Researcher: The target is a hemerythrin domain-containing protein from Chitinilyticum.

Target sequence: MKRSPELIHFSREHHPALVLAKRIQRAQDGDLDALLPSAAFLDELERHFAAEEAQFALQLGGLAQLASRFNAEHASLRALMHKLHAGDVTALPEFGLLLEAHVRFEERELFPALEADVDGETGFFNSLLNRQGKSPGSAGVAVEV

Starting minibinder: SEKEMLKEMLKRQREMLKLLKEYGASQDDIDLMKDNIDDFIESVKKGNWKGAYIEAQTQIMIFKEALGL

Modelled complex:
């Protein structure tokens, strides 16, 4: 089972986020100031969240518990990112923990649920098309679903 | 069998880790792979094979990103 094409770019974007999160978690006292993310990193992470929210909006309507966690964690991370944009390094410990937890939630729970819903729908359409497309006498139904 | 499948998966995971080191992946990426291998093993210990498979997919993603593939 591999990541769906429509999700794989989000999984790629998770990689540098995980690297930073693990660096923050492993940092010794006094080293955290050096791990303050750049404005460019924070802007990219905001674009990542916005793109996920836009892409998943319809599917999340049917996944209430996952949607609740998804939205709550984005809101909490955005609040921490606002502090980091202002140079507040005291937000780093919570940011590192929540960022990893959120990436893991998406990779381990949310994305598999999104993929199962799409795979089920895609498999249904493929079954339907295979049944209709084998005979010259089959009605050539022009209905697109 | 599950035992033979586990043995093969661990062999692949050890080989990915060896290749990361050989091709000069950052220590951050090597550590991230080690952490994920631990997560895979914990999933297997709990009998959570769906979770273990997800961790194995994550290892492939870490490997590709670490090496720019």
């Amino acid at each position: 089972m591999k990541r769906s094409p429509e999700l794989i770019h989000f999984s790629r974007e998770h990689h540098p986020a995980l690297v930073l999160a693990k660096r923050i978690q492993r940092a010794q006292d006094g080293d955290l100031d050096a791990l303050l993310p750049s404005a460019a990193f924070l802007d990219e992470l905001e674009r990542h969240f916005a793109a996920e929210e836009a892409q998943f909006a319809l599917q999340l309507g049917g996944l209430a518990q996952l949607a609740s966690r998804f939205n709550a964690e984005h809101a909490s991370l955005r609040a921490l990112m606002h502090k980091l944009h202002a140079g507040d390094v005291t937000a780093l410990p919570e940011f590192g923990l929540l960022l990893e937890a959120h990436v893991r939630f998406e990779e381990r729970e949310l994305f598999p649920a999104l993929e199962a819903d799409v795979d089920g729908e895609t498999g249904f359409f493929n079954s339907l098309l295979n049944r209709q497309g084998k005979s010259p006498g089959s009605a050539g139904v022009a209905v697109e679903v | 069998s599950e035992k033979e499948m586990l043995k093969e998966m661990l062999k692949r995971q050890r080989e990915m880790l060896k290749l990361l080191k050989e091709y000069g992946a950052s220590q951050d990426d090597i550590d991230l792979m080690k952490d994920n291998i631990d997560d895979f093993i914990e999933s297997v210990k709990k009998g959570n094979w769906k979770g273990a498979y997800i961790e194995a997919q994550t290892q492939i993603m870490i490997f590709k990103e670490a090496l720019g593939l």

Modeller: Every structure and binding outcome here is computed rather than measured.

Researcher: Ala66, in the binder's third helix, only grazes the target's His15. Say we engineer A66V into the binder. Gain, loss, or no real change in binding?

Modeller: A large predicted loss. The variant has no convincing bound arrangement. Valine branches close to the backbone and suits helices less well than alanine, which may matter, though such a faint contact explains little. The starting design remains the incumbent.

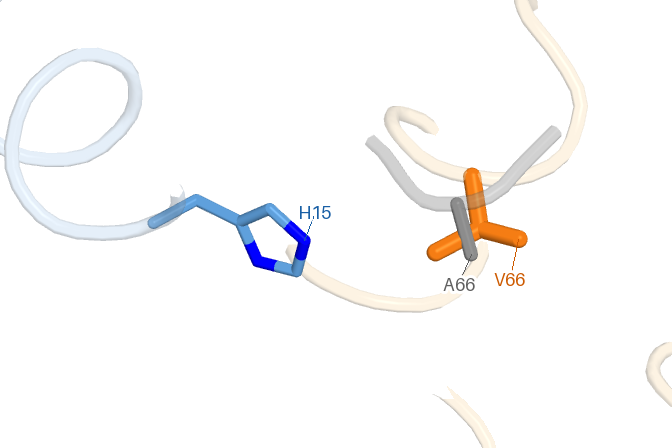
A66V near the target's His15, overlaid on the earlier pose, with the old side chain gray, the new one orange and target residues blue. Here and below, any dashes link polar atoms that lie close in one sampled model; the description keeps to bonds found in a majority of the models.

Researcher: Next door, the binder's Glu65 lies against the target's Arg12 and His15 and forms a salt bridge with that arginine. How does E65Y look for binding?

Modeller: Poor; predicted binding deteriorates sharply, and the binder cannot be placed reliably. Tyrosine can stack against arginine or histidine, but it offers no negative charge, so the missing salt bridge is a plausible cause.

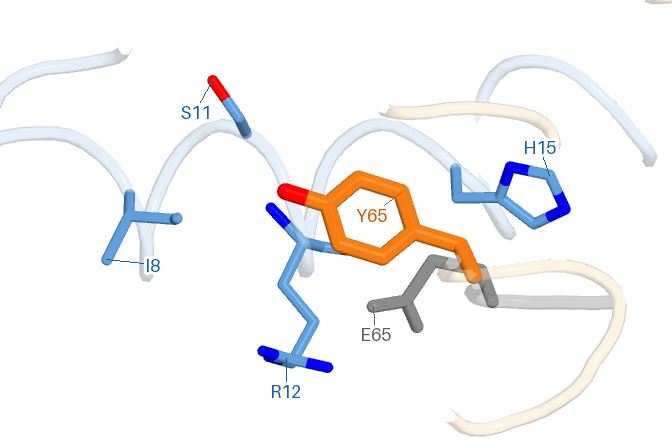
E65Y with the target's Ile8, Ser11, Arg12 and His15.

Researcher: Gln57, also in the third helix, rests on the target's Met1 and hydrogen-bonds to its backbone. Is Q57L likely to strengthen binding?

Modeller: No, it is predicted to weaken it greatly, leaving no dependable pose. Leucine might seem a natural partner for methionine, but the target's Lys2 and Arg3 come next, and this charged tail may prefer a polar neighbour.

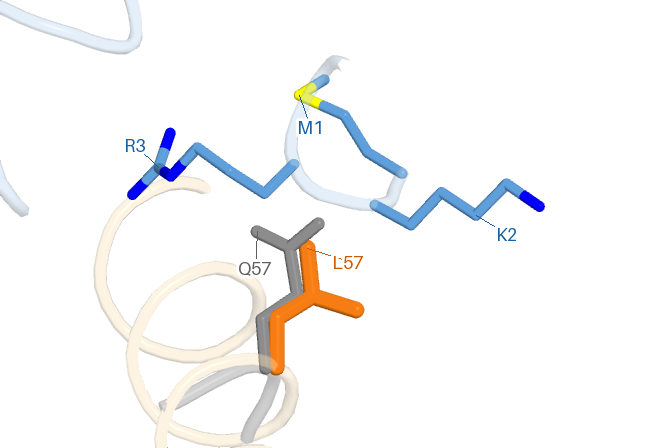
Q57L overlaid on the earlier pose, with the target's Met1, Lys2 and Arg3.

Researcher: Back to the binder's Glu65, which touches the target's His15 and pairs with Arg12. Verdict on E65Q?

Modeller: Strongly detrimental in the prediction, again without a trustworthy complex. Glutamine keeps nearly the same shape while removing the charge. Together with the tyrosine result, that suggests the charge itself matters here.

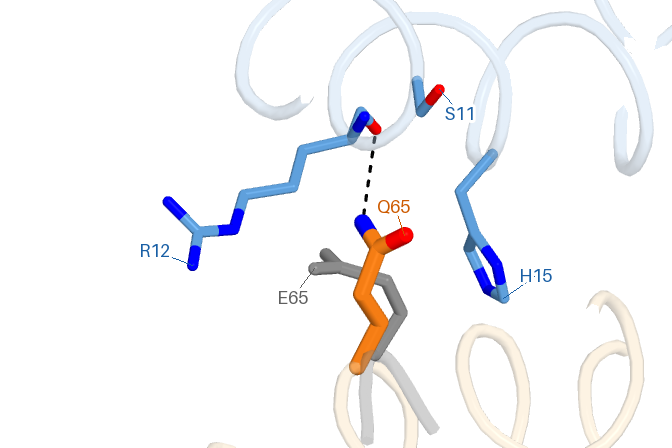
E65Q with the target's Ser11, Arg12 and His15.

Researcher: Ile62, in the binder's third helix, just brushes the target's His15. With I62K, do we get a gain, a loss, or no real change?

Modeller: No real change is predicted, so the incumbent stays. The lysine lies against His15 and the binder shifts. Its Asn36 gains a hydrogen bond to the target's Arg104, while its Asp29 loses one to His15. These and other exchanges may roughly cancel.

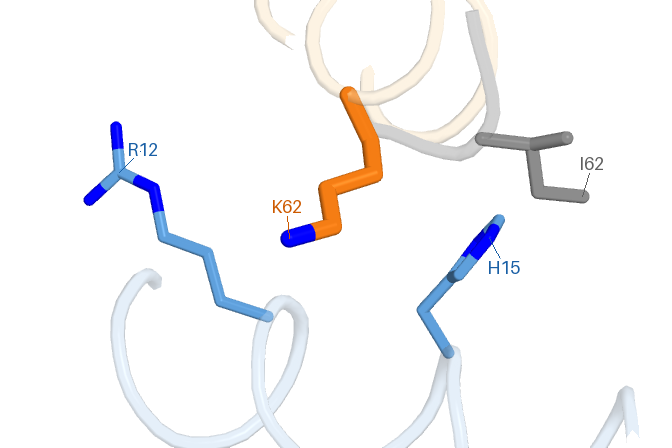
I62K with the target's Arg12 and His15, the old binder overlaid on the new pose.

Researcher: In the binder's second helix, Asp39 makes a salt bridge to the target's Arg108. How does D39L look?

Modeller: Poor; modelled binding deteriorates, and the binder's placement becomes uncertain. Leucine cannot balance the arginine's charge, which probably accounts for the decline.

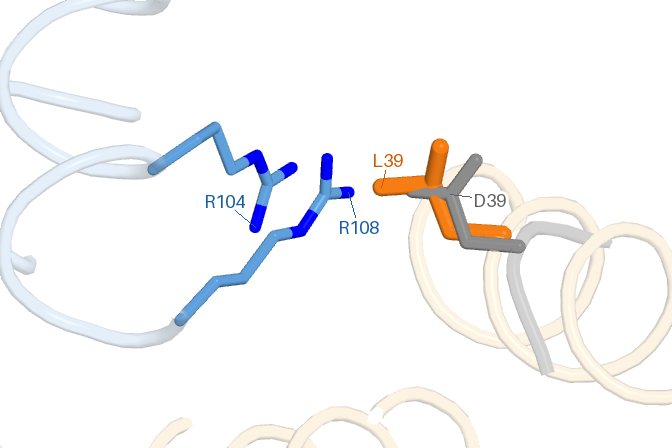
D39L with the target's Arg104 and Arg108.

Researcher: Take the binder's Gln57 again, with its packing and backbone hydrogen bond to the target's Met1. Is Q57E likely to strengthen binding?

Modeller: Yes, by a wide predicted margin, and this variant becomes the incumbent. The glutamate leaves Met1 and settles against the target's Lys2. The pose moves too: the binder's Asn36 hydrogen-bonds to the target's Arg104, and its Asn48 to the backbone of Arg108. Some packing by the binder's Ile54 and Glu65 goes, and its Asp39 comes near the target's like-charged Glu100. A negative charge plausibly suits the positive tail, although no salt bridge appears at position 57.

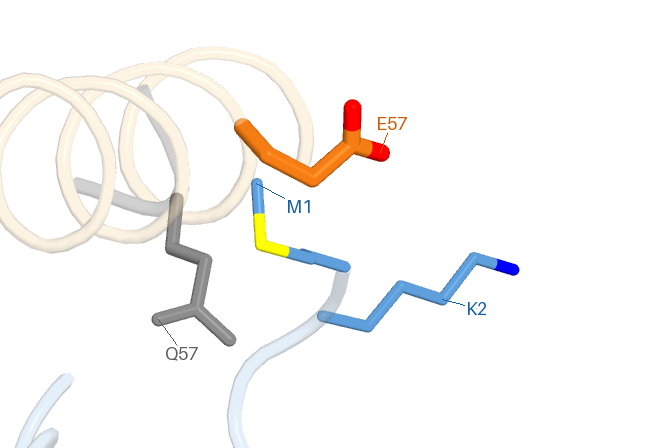
Q57E with the target's Met1 and Lys2, the old binder overlaid on the new pose.

Researcher: In this incumbent, Trp49 in the third helix leans on the target's Met1. Verdict on W49M?

Modeller: Very detrimental, as computed, with no well-defined complex. A slender, flexible methionine probably cannot replace the broad surface that tryptophan offers Met1. The ring might also support the binder's own fold.

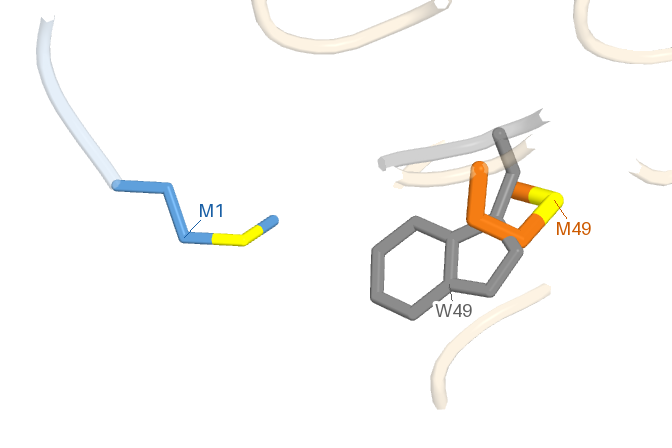
W49M overlaid on the earlier pose, with the target's Met1.

Researcher: Gln59, on the same binder helix, hardly reaches the target's Arg104. Suppose we make Q59L. Gain, loss, or no real change?

Modeller: A heavy predicted loss. Leucine finds no lasting partner on the target, and the binder moves. Its Trp49 and Ile54 come off the target's Met1, and its Asn48 loses the hydrogen bond to Arg108. A polar group here may help hold the orientation, but glutamine's slight contact does not explain so large an effect.

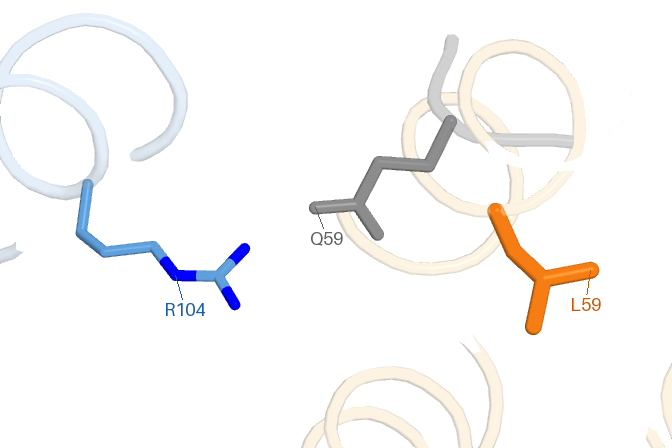
Q59L with the target's Arg104.

Researcher: The incumbent's Glu57 sits against the target's Lys2. How does E57Y look for binding?

Modeller: Poor; predicted binding falls steeply, even though tyrosine spreads across the target's Met1, Lys2 and Arg3. The binder shifts, regaining packing at its Glu65 but losing the hydrogen bonds from its Asn36 and Asn48 and the contact made by its Trp49. Glutamate outdoes glutamine, leucine and tyrosine here, which suggests charge counts for more than coverage.

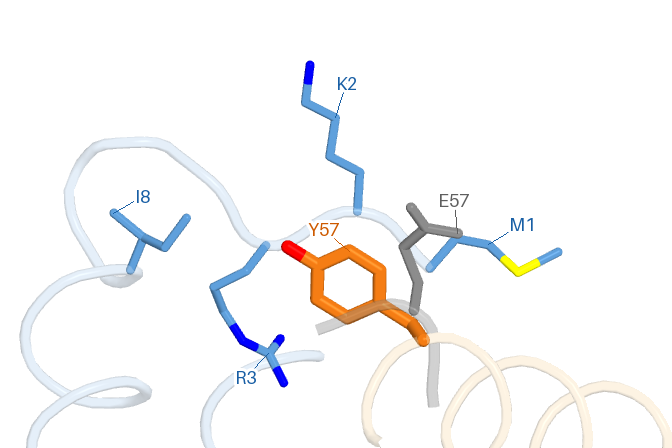
E57Y with the target's Met1, Lys2, Arg3 and Ile8.

Researcher: Asp29, in the binder's second helix, hydrogen-bonds to the target's His15. Is D29K likely to strengthen binding?

Modeller: No, it is expected to weaken it severely, and no credible pose emerges. Lysine cannot accept a hydrogen bond as aspartate does, and it brings positive charge toward an already basic face. The charge may matter more, since I62K loses that bond with little net effect.

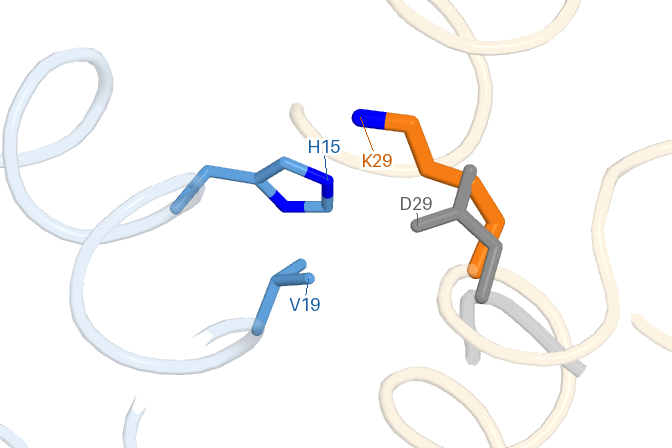
D29K overlaid on the earlier pose, with the target's His15 and Val19.

Researcher: The binder's Phe63, in the third helix, also meets the target's His15, by packing against it. Verdict on F63Y?

Modeller: Neutral in the prediction, so the replacement is not kept. Tyrosine makes the same contact, while the binder's Asp31 loses its packing on the target's Arg26. The ring seems to do the work, with no evident benefit from the hydroxyl.

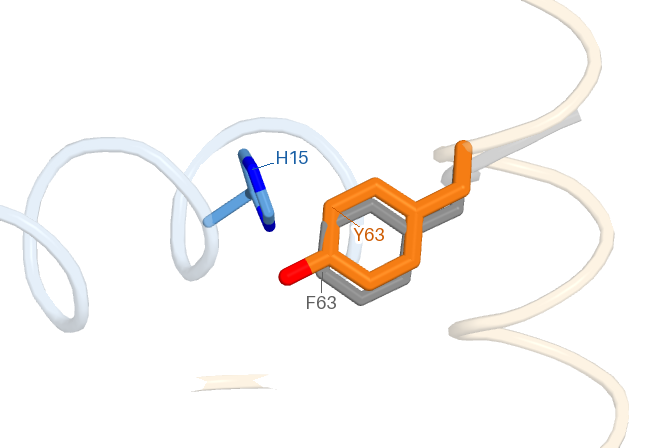
F63Y with the target's His15.

Researcher: In the incumbent's pose, Ile62 nestles against the target's Ser11, Arg12 and His15. Say we put in I62W. Gain, loss, or no real change?

Modeller: A major predicted loss. Tryptophan touches Arg12 and His15 but not Ser11. The binder's Gln59 gains a hydrogen bond to His15, but its Asp29 loses one, and its Asp28 and Thr58 part from the target's Val19 and Arg3. Flexible lysine is tolerated here in the starting design, so the trouble may be rigid bulk.

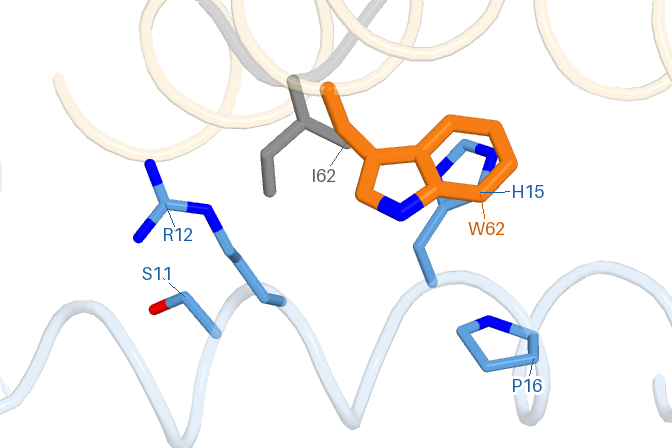
I62W with the target's Ser11, Arg12, His15 and Pro16.

Researcher: Ala52, in the binder's third helix, has no consistent contact with the target. How does A52Y look?

Modeller: Promising: predicted binding improves, and this becomes the incumbent, carrying Q57E/A52Y. The tyrosine lies against the target's Arg108, plausibly because a flat ring suits arginine's flat, charged end and alanine is too short to reach. The binder's Ile54 also gains contact with the target's Pro112, and its Gln59 hydrogen-bonds to His15. Its Asp39 escapes the target's Glu100 but gives up a salt bridge to Arg104, and its Asn48 loses the bond to Arg108.

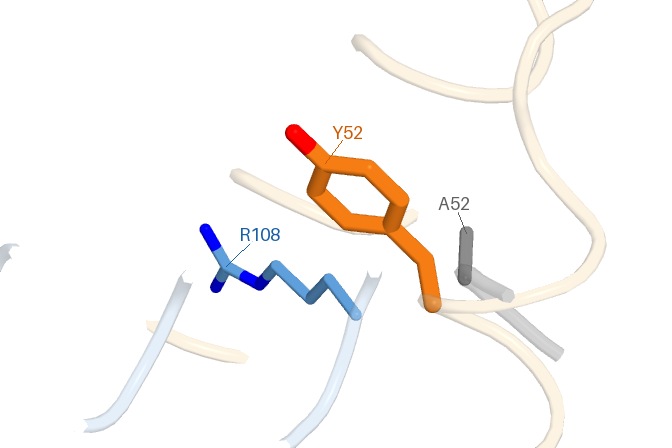
A52Y with the target's Arg108.

Researcher: With the binder's Tyr52 now resting on the target's Arg108, is Y52F likely to strengthen binding?

Modeller: No, the prediction is neutral, and tyrosine stays. Phenylalanine packs against the same arginine, which suggests that the benefit over alanine comes from the ring and needs no hydroxyl.

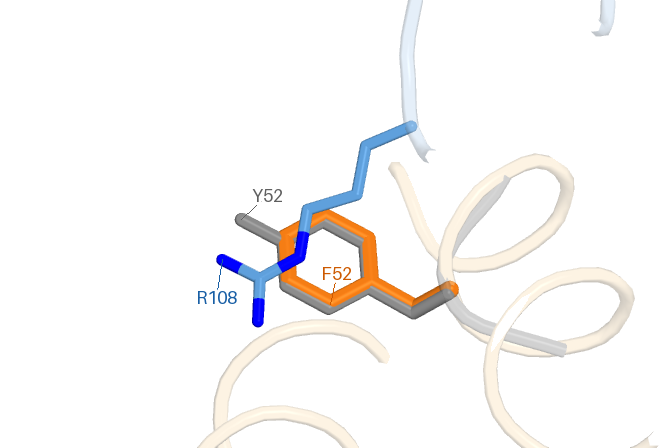
Y52F with the target's Arg108.

Researcher: Beside it, the binder's Gly51 skims the target's Glu107, Arg108 and Pro112. Verdict on G51W?

Modeller: Highly detrimental in the model. Tryptophan reaches Pro112, but the binder's Ile54 loses its own contact with that proline. The helix probably passes too close to the target here to accommodate such a large side chain.

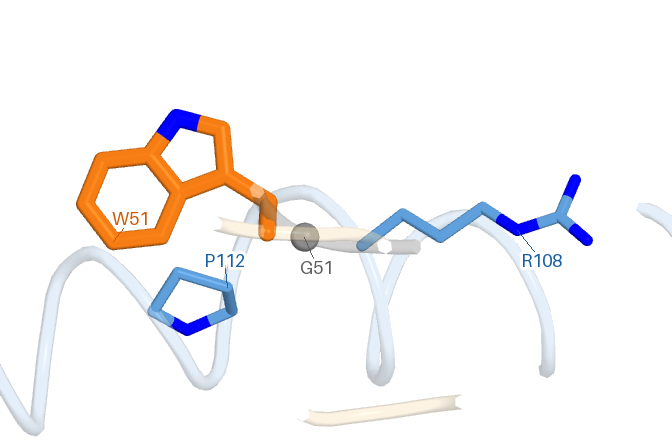
G51W with the target's Arg108 and Pro112.

Researcher: Met61, in the binder's third helix, packs against the target's Ile8. If we make M61E, is it a gain, a loss, or no real change?

Modeller: No real predicted change, so methionine stays. Glutamate makes no stable contact, even with the target's Arg12 nearby. The Ile8 contact appears dispensable, and an extra acid without a partner seems to add little.

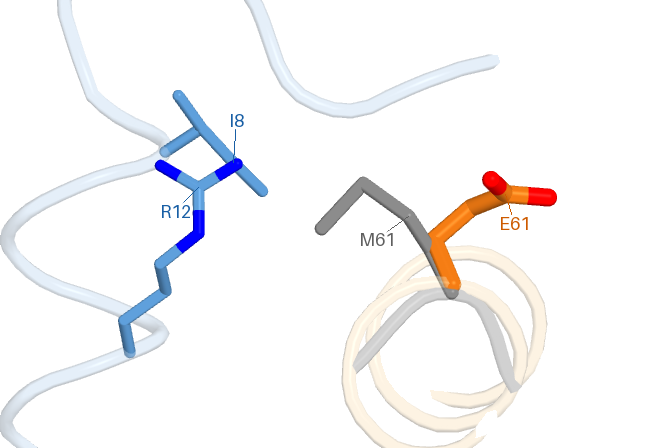
M61E with the target's Ile8 and Arg12.

Researcher: Which design comes out best overall?

Modeller: The one carrying Q57E/A52Y. It is predicted to bind far better than the starting design, with a confidently modelled interface.

Final sequence: SEKEMLKEMLKRQREMLKLLKEYGASQDDIDLMKDNIDDFIESVKKGNWKGYYIEAETQIMIFKEALGL

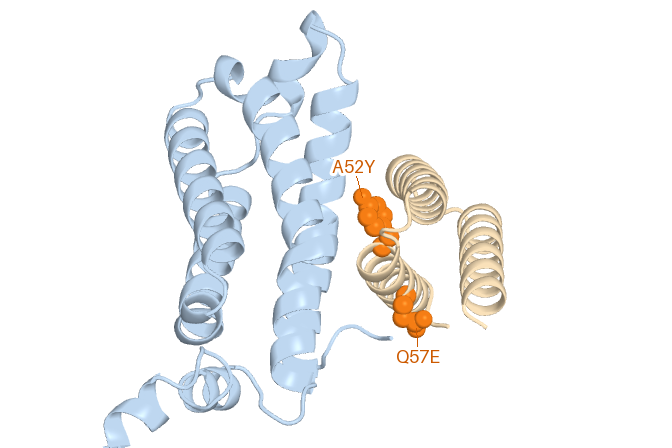
The whole final complex, with the target pale blue, the binder pale orange and the side chains that differ from the start as orange spheres.

Researcher: What does this target want from a binder?

Modeller: The predictions favor acids placed against its basic residues. The binder's Glu65 pairs with the target's Arg12, Asp39 pairs with Arg108, and Glu57 sits beside Lys2; uncharged alternatives fare worse at each. The binder's Asp28, Asp31, Asp35 and Glu55 add salt bridges to the target's Lys22, Arg23, Arg26, Arg104 and Arg108, though those positions are untested. Around the target's His15, the models favor keeping the binder's hydrogen-bonding Asp29 and Gln59.

They also favor aromatic rings at particular binder positions: tryptophan at 49 against the target's Met1, and tyrosine or phenylalanine at 52 against Arg108, with either ring serving at 63 against His15. Binder position 61 looks more forgiving.

The predictions argue against tryptophan at binder positions 51 and 62, valine at 66, leucine at 59 and lysine at 29. They favor a side chain that suits its partner while preserving the surrounding contacts over one that simply touches more of the target.